# Reading a Nanobody Interface on Archaeal Acylphosphatase

The surface that the binder covers has two parts: the exposed edge of a strand, from Asn71 to Trp76, and a neighbouring helix that offers the acidic residues Glu54 and Glu58 along with Ser61. It belongs to an archaeal acylphosphatase, from a family of small enzymes that split acyl phosphates.

Target sequence: MIRAHVIFEGKVQGVYFRAFVKKISDEMGINGWVKNLSDGNVEAVFEGEKDIVEKVIERCSTEHPRAIVRNTKISWEEPEHIIGFEIKY

The binder is a nanobody, numbered sequentially along the chain shown.

Starting binder sequence: QVQLVESGGGLVQTGGSLRLSCAASGRTFSNYAMGWFRQAPGKEREFVSSISGGGNIQFYANSVKGRFTISRDNAKNTVYLQMNSLKAEDTAVYYCAAPDDDYFSLTDPRKADYWGQGTQVTVSS

Computed backbone of the complex, before any changes:
């Protein structure tokens, strides 16, 4: 069980990116949340097994048809044992 | 024969900046995660930062987040670590590392198959 704190940088707002992140996280059983930041980037937290969390981050960074994710910055935190995956506003 | 060669270390004052380079030879690493680790005197080697093979996904230890930036130039087979806002606690020998496997990230030193010789970074007040 790990917790990843992630910043997605690029053209990631206004393209349904948060819904995309939730969809992938739900498909793969990863808990956490995603929200837009005032600087135009997207912040997320992912909790789960390390290999699965890493795969979710990779898919979120590369598979969206309209977003341009220029950088994905990741650090680890203590798990908070979040249940489910939600979009924060 | 695979070699990793670090450069760019030195003596710098607190608040200063340094840019480390890791030149890889003997093999192309463009599809491989690469990483930076450091070892202070009397301490174990610790993870600093890692970058995916394509360069767009970067990992940072919590202690360097917001201050250090990892990047790579795959045409030059080289990885960089930009270190800003340096603190005394950043004093260490910095090592570049690479795996034989195609790991997503290189954050565990036990998964590194190649190591550079290290470059000394000393931060003084």
């Amino acid at each position: 069980m790990i917790r990843a704190h992630v910043i997605f940088e690029g053209k990631v707002q206004g393209v349904y990116f948060r819904a995309f992140v939730k969809k992938i996280s739900d498909e793969m059983g990863i808990n956490g949340w995603v929200k837009n930041l005032s600087d135009g980037n997207v912040e997320a937290v992912f909790e789960g097994e390390k290999d699965i969390v890493e795969k979710v981050i990779e898919r979120c960074s590369t598979e969206h048809p309209r977003a341009i994710v220029r950088n994905t910055k990741i650090s680890w935190e203590e798990p908070e044992h979040i249940i489910g995956f939600e979009i924060k506003y | 024969q695979v070699q990793l060669v670090e450069s760019g270390g030195g003596l710098v004052q607190t608040g200063g900046s340094l840019r480390l380079s890791c030149a890889a030879s003997g093999r192309t690493f463009s599809n491989y995660a690469m990483g930076w680790f450091r070892q202070a005197p009397g301490k174990e080697r610790e993870f600093v930062s890692s970058i995916s093979g394509g360069g767009n996904i970067q990992f940072y230890a919590n202690s360097v987040k917001g201050r250090f930036t990892i990047s790579r130039d795959n045409a030059k087979n080289t990885v960089y670590l930009q270190m800003n806002s340096l603190k005394a606690e950043d004093t260490a020998v910095y090592y570049c590392a690479a795996p034989d496997d195609d790991y997503f990230s290189l954050t565990d030193p036990r998964k590194a198959d190649y190591w550079g010789q290290g470059t000394q970074v000393t931060v003084s007040s």

At the start, its CDR2 runs along the target's strand. Backbone hydrogen bonds link binder residues Asn56, Gln58 and Tyr60 to target residues Thr72 and Ile74, while Phe59 packs on Ile74 and Trp76. From CDR3, Phe104 reaches the helix.

The structures and binding changes described here are computed predictions, not observations. Each trial is compared with the running best, which at first is the starting binder.

## Trial 1: Q58E + F59Y + T107I

In CDR2, Gln58 hydrogen-bonds to target Asn71 and pairs with the strand through its backbone, while Phe59 packs on Ile74 and Trp76. In CDR3, Thr107 only grazes Lys50 and Trp76. What do a negative charge at 58, an added hydroxyl at 59 and a greasy side chain at 107 do together?

Result: The triple mutant ranks worse, and the running best stays as it is. The model settles on no trustworthy placement for it, so the contacts cannot explain the drop or divide it among the three mutations.

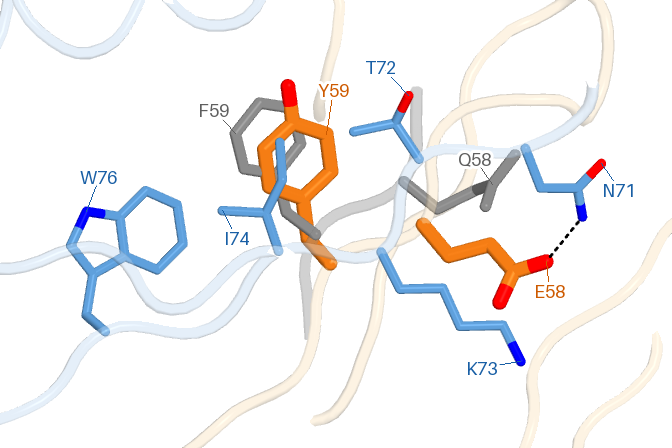
Q58E and F59Y beside target residues Asn71, Thr72, Lys73, Ile74 and Trp76, with old side chains gray, new ones orange and target residues blue. Only one of the repeated predictions is pictured each time, with dashes for its possible hydrogen bonds; some don't hold up in repeat predictions, and the text doesn't count them.

## Trial 2: N56D + I57V + F59L + F104N

Three of these mutations fall in CDR2: Asn56 pairs with Thr72 through its backbone, Ile57 packs on Ser61 and Thr72, and Phe59 covers Ile74 and Trp76. The fourth replaces Phe104, the CDR3 residue resting on Glu54 and Glu58. Can the interface take all four?

Result: Predicted affinity falls, so the starting binder remains the running best. No dependable pose emerges. One plausible inference is that the smaller side chains at 57 and 59 and the polar one at 104 offer less nonpolar surface, but the blame cannot be assigned to any one.

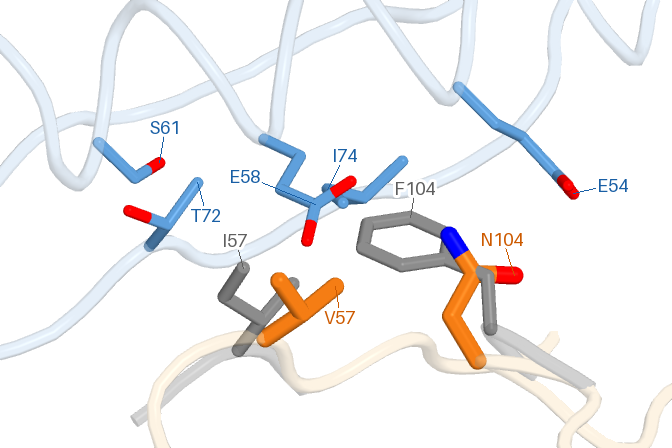
F104N and I57V, laid onto the earlier design's pose, near target residues Glu54, Glu58, Ser61, Thr72 and Ile74.

## Trial 3: Q58R + F104Y + T107I

Gln58 is again the residue bonded to Asn71, Phe104 the one packed on Glu54 and Glu58, and Thr107 the one at the margin of Lys50 and Trp76. How does the binder fare with arginine, tyrosine and isoleucine in their places?

Result: This version is expected to be a weaker binder and is not carried forward. Its modelled placement is too uncertain to read contacts from, and the three mutations cannot be separated.

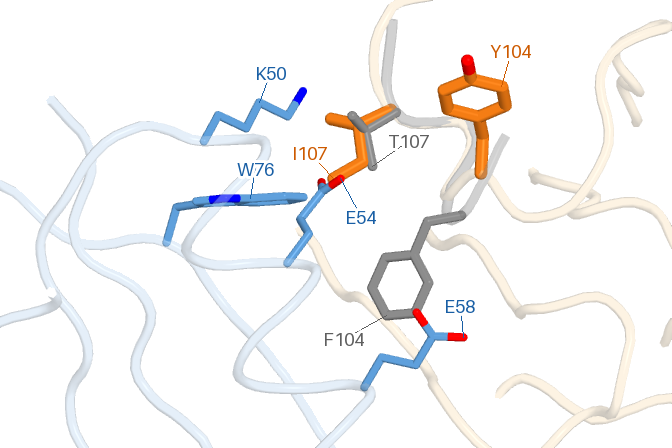
F104Y and T107I, laid onto the earlier design's pose, near target residues Lys50, Glu54, Glu58 and Trp76.

## Trial 4: N56H + T107S

Asn56 contributes a backbone hydrogen bond to Thr72, and Thr107 makes only slight contact with Lys50 and Trp76. Does it matter if they become histidine and serine?

Result: The pair is predicted to be harmless, ranking about level with the running best, which is kept. His56 holds the backbone bond to Thr72, and its side chain adds one to the backbone of Arg70. Ser107 still grazes Lys50 but no longer Trp76, while binder Asn62 gains a bond to Trp76's backbone. Keeping the pairing with Thr72 probably helps explain the small effect.

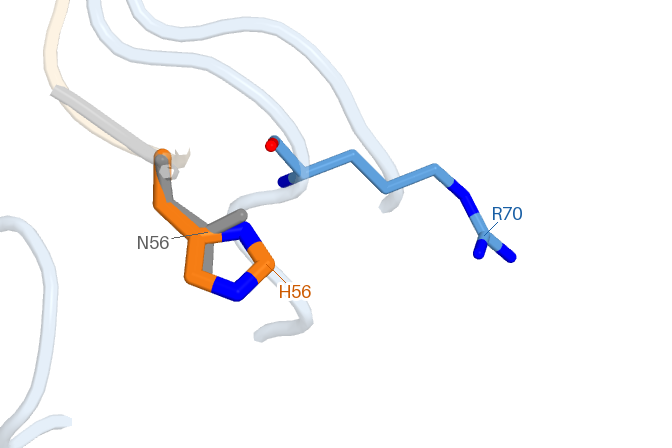
N56H in CDR2, with target residue Arg70.

## Trial 5: F104L

Phe104, in CDR3, packs on Glu54 and Glu58 of the target's helix. What if this aromatic ring gives way to the smaller, still greasy leucine?

Result: The mutant ranks better and becomes the running best. Leu104 packs on the same two glutamates, so the list of contacts does not explain the gain. A smaller nonpolar side chain may simply fit better here.

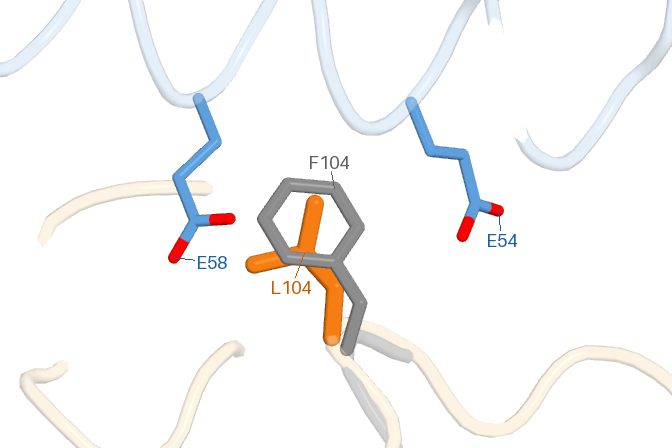
F104L in CDR3, with target residues Glu54 and Glu58.

## Trial 6: L104P

Leu104 now packs on Glu54 and Glu58. Proline is also nonpolar, but its ring restricts the backbone. Is greasiness enough at this position?

Result: Predicted affinity falls sharply, and Leu104 stays in the running best. The model finds no reliable pose. Since this is a single mutation, the loss belongs to proline, whose rigidity probably disturbs the shape of CDR3.

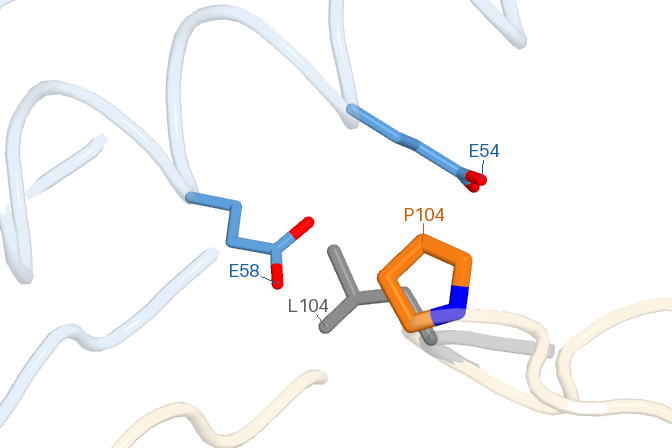
L104P in CDR3, with target residues Glu54 and Glu58.

## Trial 7: S105R

Next door in CDR3, Ser105 hydrogen-bonds to Glu54. Arginine carries a positive charge, opposite to that of the glutamate, but is much larger. Which property matters more?

Result: The mutation is predicted to be strongly harmful, so Ser105 is retained. The binding pose becomes unreliable. Opposite charge evidently does not rescue the model's prediction, and arginine's bulk is a likely reason.

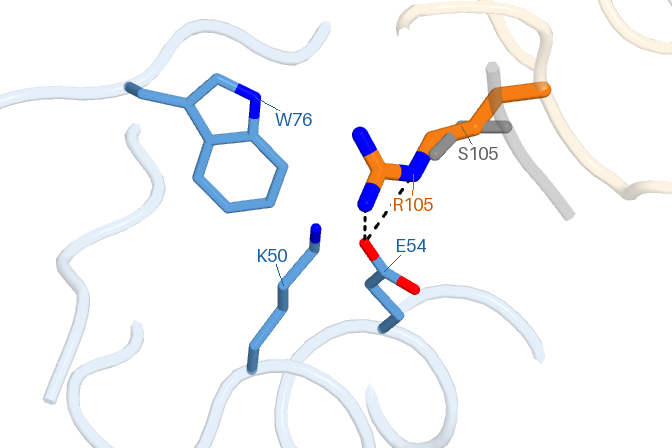
S105R in CDR3, with target residues Lys50, Glu54 and Trp76.

## Trial 8: A33V + S52N

Ala33 in CDR1 and Ser52 in CDR2 have no lasting contact with the target. Can mutations at such positions change the ranking at all?

Result: They can: the double mutant is predicted to bind better and becomes the running best. Neither new residue touches the target, and binder Ile57 even loses its packing on Thr72. The contacts leave the gain unexplained, and the two mutations are not separated.

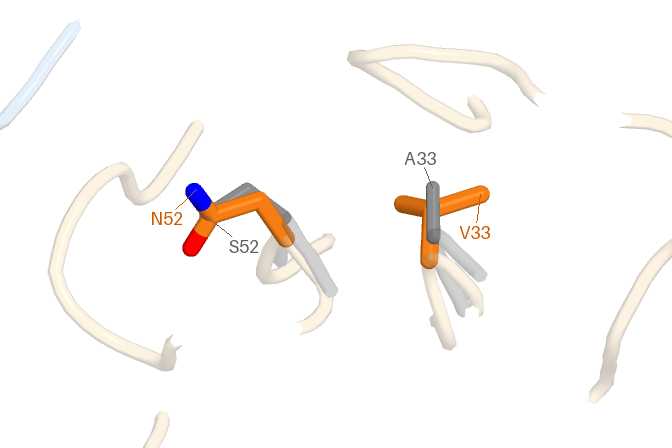
A33V and S52N, with no target residue close enough to be drawn.

## Trial 9: N56Y + F59V

Asn56 pairs with Thr72 by its backbone, and Phe59 packs on Ile74 and Trp76. What comes of a large aromatic at 56 combined with a small nonpolar residue at 59?

Result: The combination ranks worse and is set aside. Tyr56 keeps the backbone bond and adds packing on Ser61 and Thr62, but Val59 reaches only Ile74, and binder Ile57 loses Ser61. Valine's smaller size probably explains the lost contact with Trp76, though the overall decline belongs to the pair.

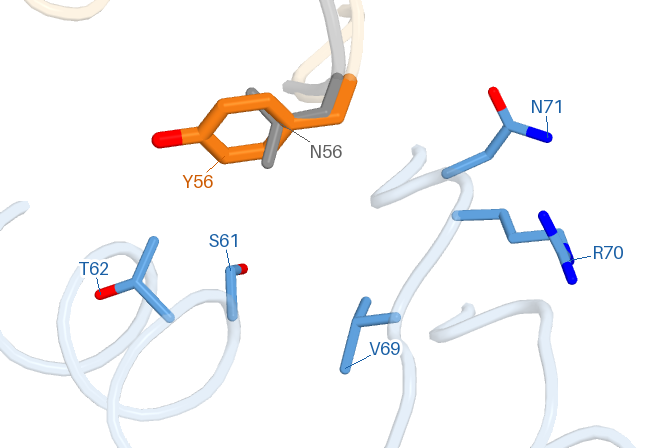
N56Y in CDR2, with target residues Ser61, Thr62, Val69, Arg70 and Asn71.

## Trial 10: N56R + F59K + T107K

The same two CDR2 positions change again, Asn56 with its bond to Thr72 and Phe59 with its packing on Ile74 and Trp76, joined by the marginal Thr107. How do three positive charges behave beside a partly acidic surface?

Result: The mutant is expected to be a weaker binder, and the running best does not change. The binder takes up a different pose, where Arg56 skims Asp51 and Glu54, Lys59 skims Glu58 and Thr62, and Lys107 finds no steady partner. Lysine is probably a poor substitute for an aromatic ring that packs on nonpolar side chains, though the three effects remain mixed.

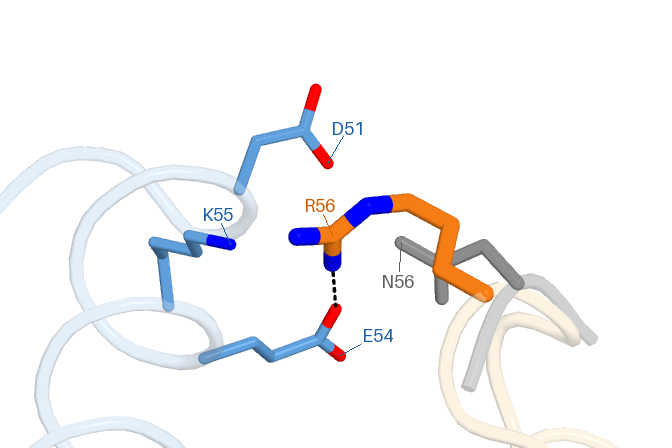
N56R, with the old binder laid onto the new pose, near target residues Asp51, Glu54 and Lys55.

## Trial 11: Q58M + T107S + P109E

Gln58 combines a side-chain bond to Asn71 with backbone pairing to Thr72 and Ile74. Thr107 has only faint contact with Lys50 and Trp76, and Pro109, also in CDR3, has none. What follows when the first turns greasy, the second shrinks and the third becomes acidic?

Result: Predicted affinity rises, and the triple mutant is the new running best. Met58 keeps the backbone pairing and packs on Asn71 and Lys73, while Ser107 bonds to and packs on Trp76. Glu109 touches nothing. Elsewhere, Tyr60 gains a backbone bond to Trp76 but loses its packing on Lys73, Ile57 shifts from Ser61 to Thr72, and Lys65 loses its bond to Ser75. The new contacts at 58 and 107 may contribute, but no single mutation earns the credit.

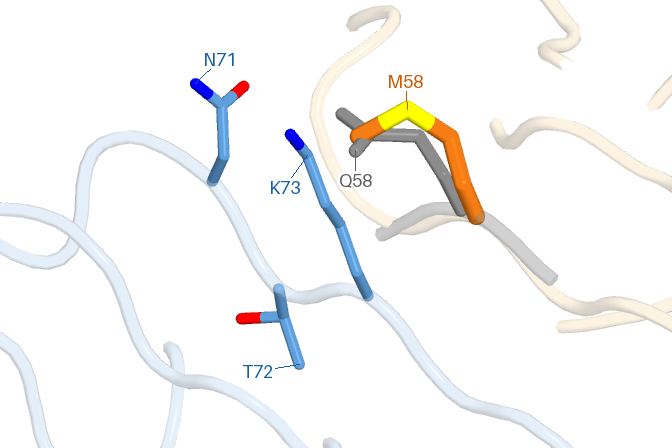
Q58M in CDR2, with target residues Asn71, Thr72 and Lys73.

## Trial 12: D100S + D101A + D102R

Three consecutive aspartates in CDR3 make no steady contact with the target. Does removing all their negative charge matter?

Result: Hardly: the mutant ranks about the same, and the running best keeps its aspartates. None of the replacements touches the target either, which probably accounts for the neutral outcome.

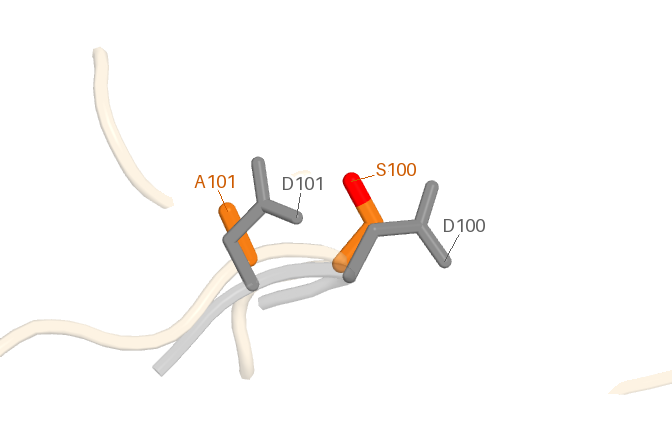
D100S and D101A in CDR3, with no target residue close enough to be drawn.

## Trial 13: G54K + D101A + R110S + D113L

Gly54 lies in CDR2 and the other three residues in CDR3, all without steady target contact. What can four mutations outside the direct interface do?

Result: Together they are predicted to be helpful, and they join the running best. None of the new side chains touches the target, but Ser107 gains a backbone hydrogen bond to Lys50. A subtle shift of CDR3 is possible; the contacts do not show which mutation would cause it.

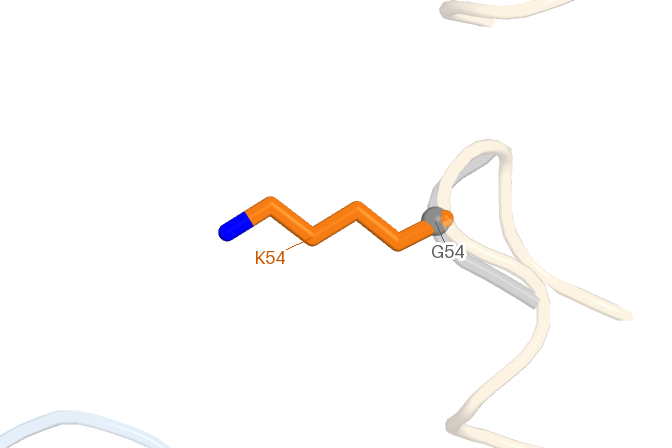
G54K in CDR2, with no target residue close enough to be drawn.

## Trial 14: S107A

Ser107 now bonds to Lys50 through its backbone, hydrogen-bonds to Lys50 and Glu54 through its side chain, and packs on Trp76. Alanine is similar in size but lacks the hydroxyl. How much rests on that group?

Result: A great deal, by this prediction: the mutant ranks far worse, and Ser107 stays. Ala107 keeps the backbone bond and the packing, but the side-chain bonds disappear, as does the packing of binder Phe47 on Trp76. Losing the hydroxyl is the likely cause.

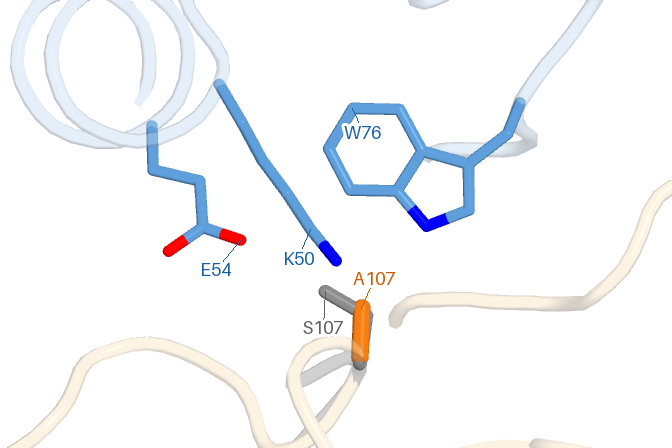
S107A in CDR3, with target residues Lys50, Glu54 and Trp76.

## Trial 15: V33A + K54R + M58Q + S107T

Val33 and Lys54 make no steady contact, Met58 packs on Asn71 and Lys73, and Ser107 has its network with Lys50, Glu54 and Trp76. Does threonine, which also has a hydroxyl, serve at 107 amid these other changes?

Result: The quadruple mutant is predicted to bind worse and is dropped. Gln58 bonds to Asn71 and Lys65 to Ser75, but Thr107 keeps only a side-chain bond to Lys50. Phe47's packing and Tyr60's backbone bond, both to Trp76, are lost. Threonine's extra bulk may disturb the contacts at 107, though four mutations share the result.

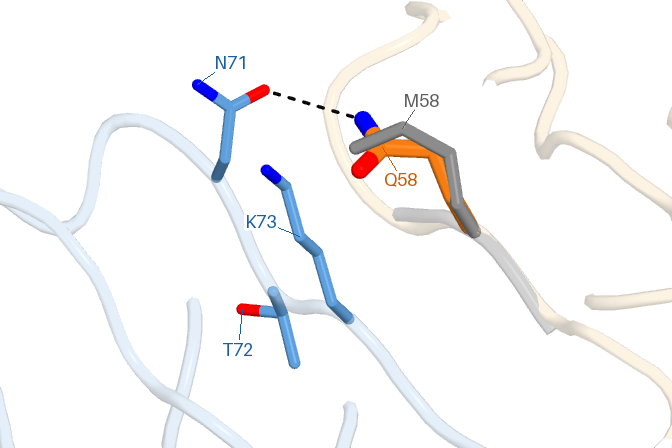
M58Q in CDR2, with target residues Asn71, Thr72 and Lys73.

## Trial 16: M58L + S107T

Here only Met58, packed on Asn71 and Lys73, and Ser107, with its contacts to Lys50, Glu54 and Trp76, are replaced. Is a branched greasy residue as good as methionine when threonine again sits at 107?

Result: Predicted affinity falls, and the running best stands. Leu58 keeps the backbone pairing but packs only on Lys73. Thr107 retains Trp76 and a bond to Lys50, losing Glu54. Phe47 and Tyr60 again lose contacts with Trp76, and Ile57 loses Thr72, while Lys65 gains Ser75. Leucine's different shape may reduce its reach, but the pair cannot be untangled.

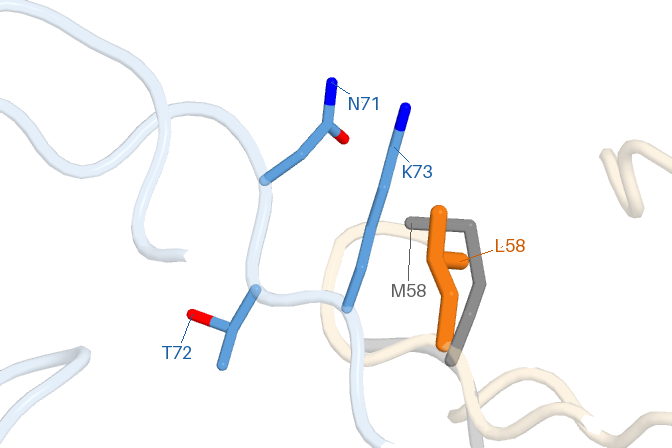
M58L in CDR2, with target residues Asn71, Thr72 and Lys73.

## Trial 17: N56Q + S105R + D108N

Asn56 supplies its backbone bond to Thr72, Ser105 bonds to Glu54, and Asp108, in CDR3, lightly touches Lys50. What is the outcome when all three change?

Result: This mutant ranks far worse and is rejected. The model offers no firm pose. S105R is also strongly harmful on its own in an earlier running best, so arginine's bulk may account for much of this; the other two mutations remain unjudged.

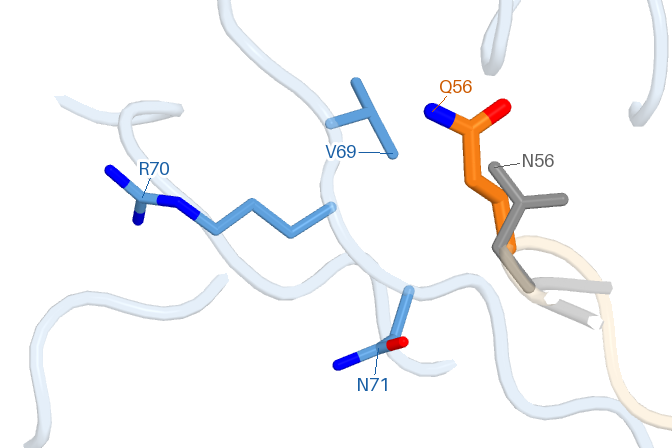
N56Q in CDR2, with target residues Val69, Arg70 and Asn71.

## Trial 18: N52T + M58L + D102Y + L104F

Asn52 and Asp102 have no steady contact, Met58 packs on Asn71 and Lys73, and Leu104 rests on Glu54 and Glu58. Do two larger aromatics in CDR3 strengthen the hold on the helix?

Result: The mutant is expected to be a much weaker binder, leaving the running best in place. Yet Phe104 packs on Glu54, Glu58 and the target's own Ile57, Tyr102 brushes Glu58, Leu58 keeps its predecessor's contacts, and Lys65 gains a bond to Ser75. Against this, Phe59 loses Glu54 and Ser107 loses its backbone bond to Lys50. Crowding by the larger rings is possible, but the contacts do not clearly explain so large a drop.

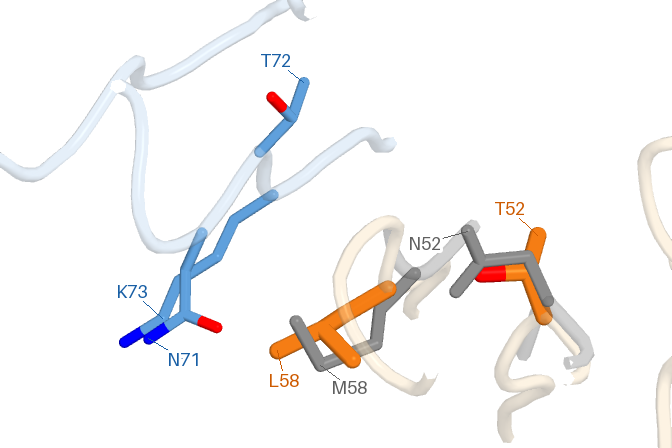
M58L and N52T in CDR2, with target residues Asn71, Thr72 and Lys73.

## Trial 19: I57L + F59T + S105V + D108Y

Binder Ile57 packs on Thr72, Phe59 on Glu54, Ile74 and Trp76; Ser105 bonds to Glu54, and Asp108 grazes Lys50. Can these positions accept new side chains all at once?

Result: The combination is predicted to be severely harmful, and the running best survives unchanged. No credible pose is found. Threonine lacks phenylalanine's aromatic surface and valine cannot replace serine's side-chain hydrogen bond, both likely contributors, but the mutations are not isolated.

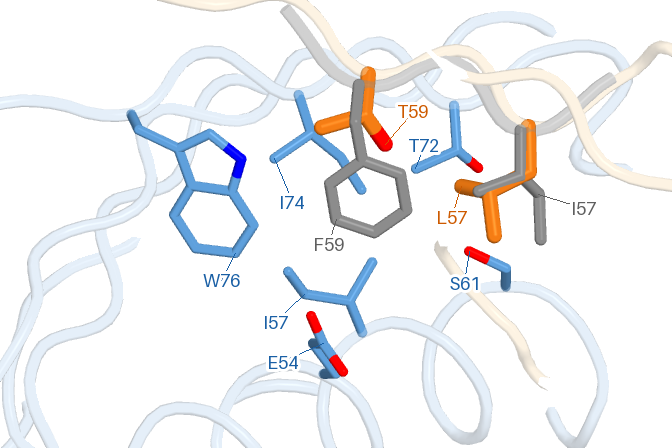
F59T and I57L in CDR2, with target residues Glu54, Ile57, Ser61, Thr72, Ile74 and Trp76.

## The Final Design

The overall best is the running best from Trial 13. It is predicted to bind far better than the starting binder, with a confidently modelled interface.

Final binder sequence: QVQLVESGGGLVQTGGSLRLSCAASGRTFSNYVMGWFRQAPGKEREFVSSINGKGNIMFYANSVKGRFTISRDNAKNTVYLQMNSLKAEDTAVYYCAAPDADYLSLSDESKALYWGQGTQVTVSS

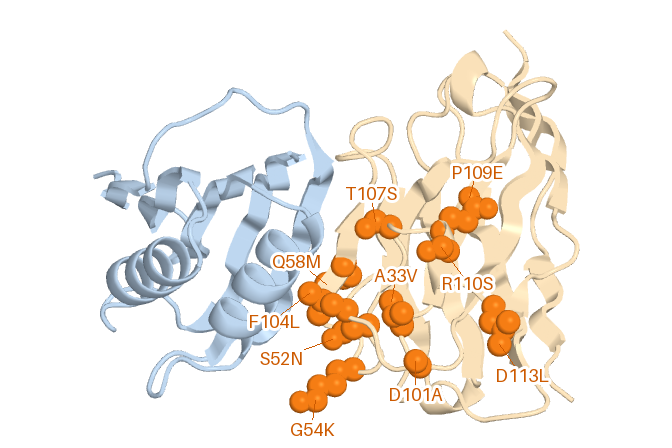
The whole final complex, with the target pale blue, the binder pale orange and the side chains that differ from the start shown as orange spheres.

## What This Target Wants from a Binder

The predictions favor a CDR2 that lies along the target's strand, with backbone bonds from binder residues 56, 58, 60 and 62 to Thr72, Ile74 and Trp76. Position 56 seems to matter mainly for its backbone, and histidine there is harmless alongside T107S. At 57, isoleucine is the safe choice; valine and leucine appear only in losing combinations. Position 58 suits methionine, although its gain came in company. Position 59 favors phenylalanine for packing on Ile74 and Trp76: tyrosine, leucine, valine, lysine and threonine all sit in mutants that rank worse, never alone.

In CDR3, the evidence is firmest where mutations stand alone. Position 104 wants leucine over phenylalanine, and proline should be avoided. Position 105 wants a small serine near Glu54, not arginine. Position 107 wants serine's hydroxyl near Lys50 and Glu54; alanine costs much, and threonine looks inferior in combinations. That preference depends on context, because T107S with N56H changes little in the starting binder.

Framework residues help too: Phe47 packs on Trp76, and Lys65 forms a salt bridge with Glu77, though neither is mutated here. Finally, residues that never touch the target still deserve attention, since two of the predicted gains come entirely from such positions, for reasons the contacts do not reveal.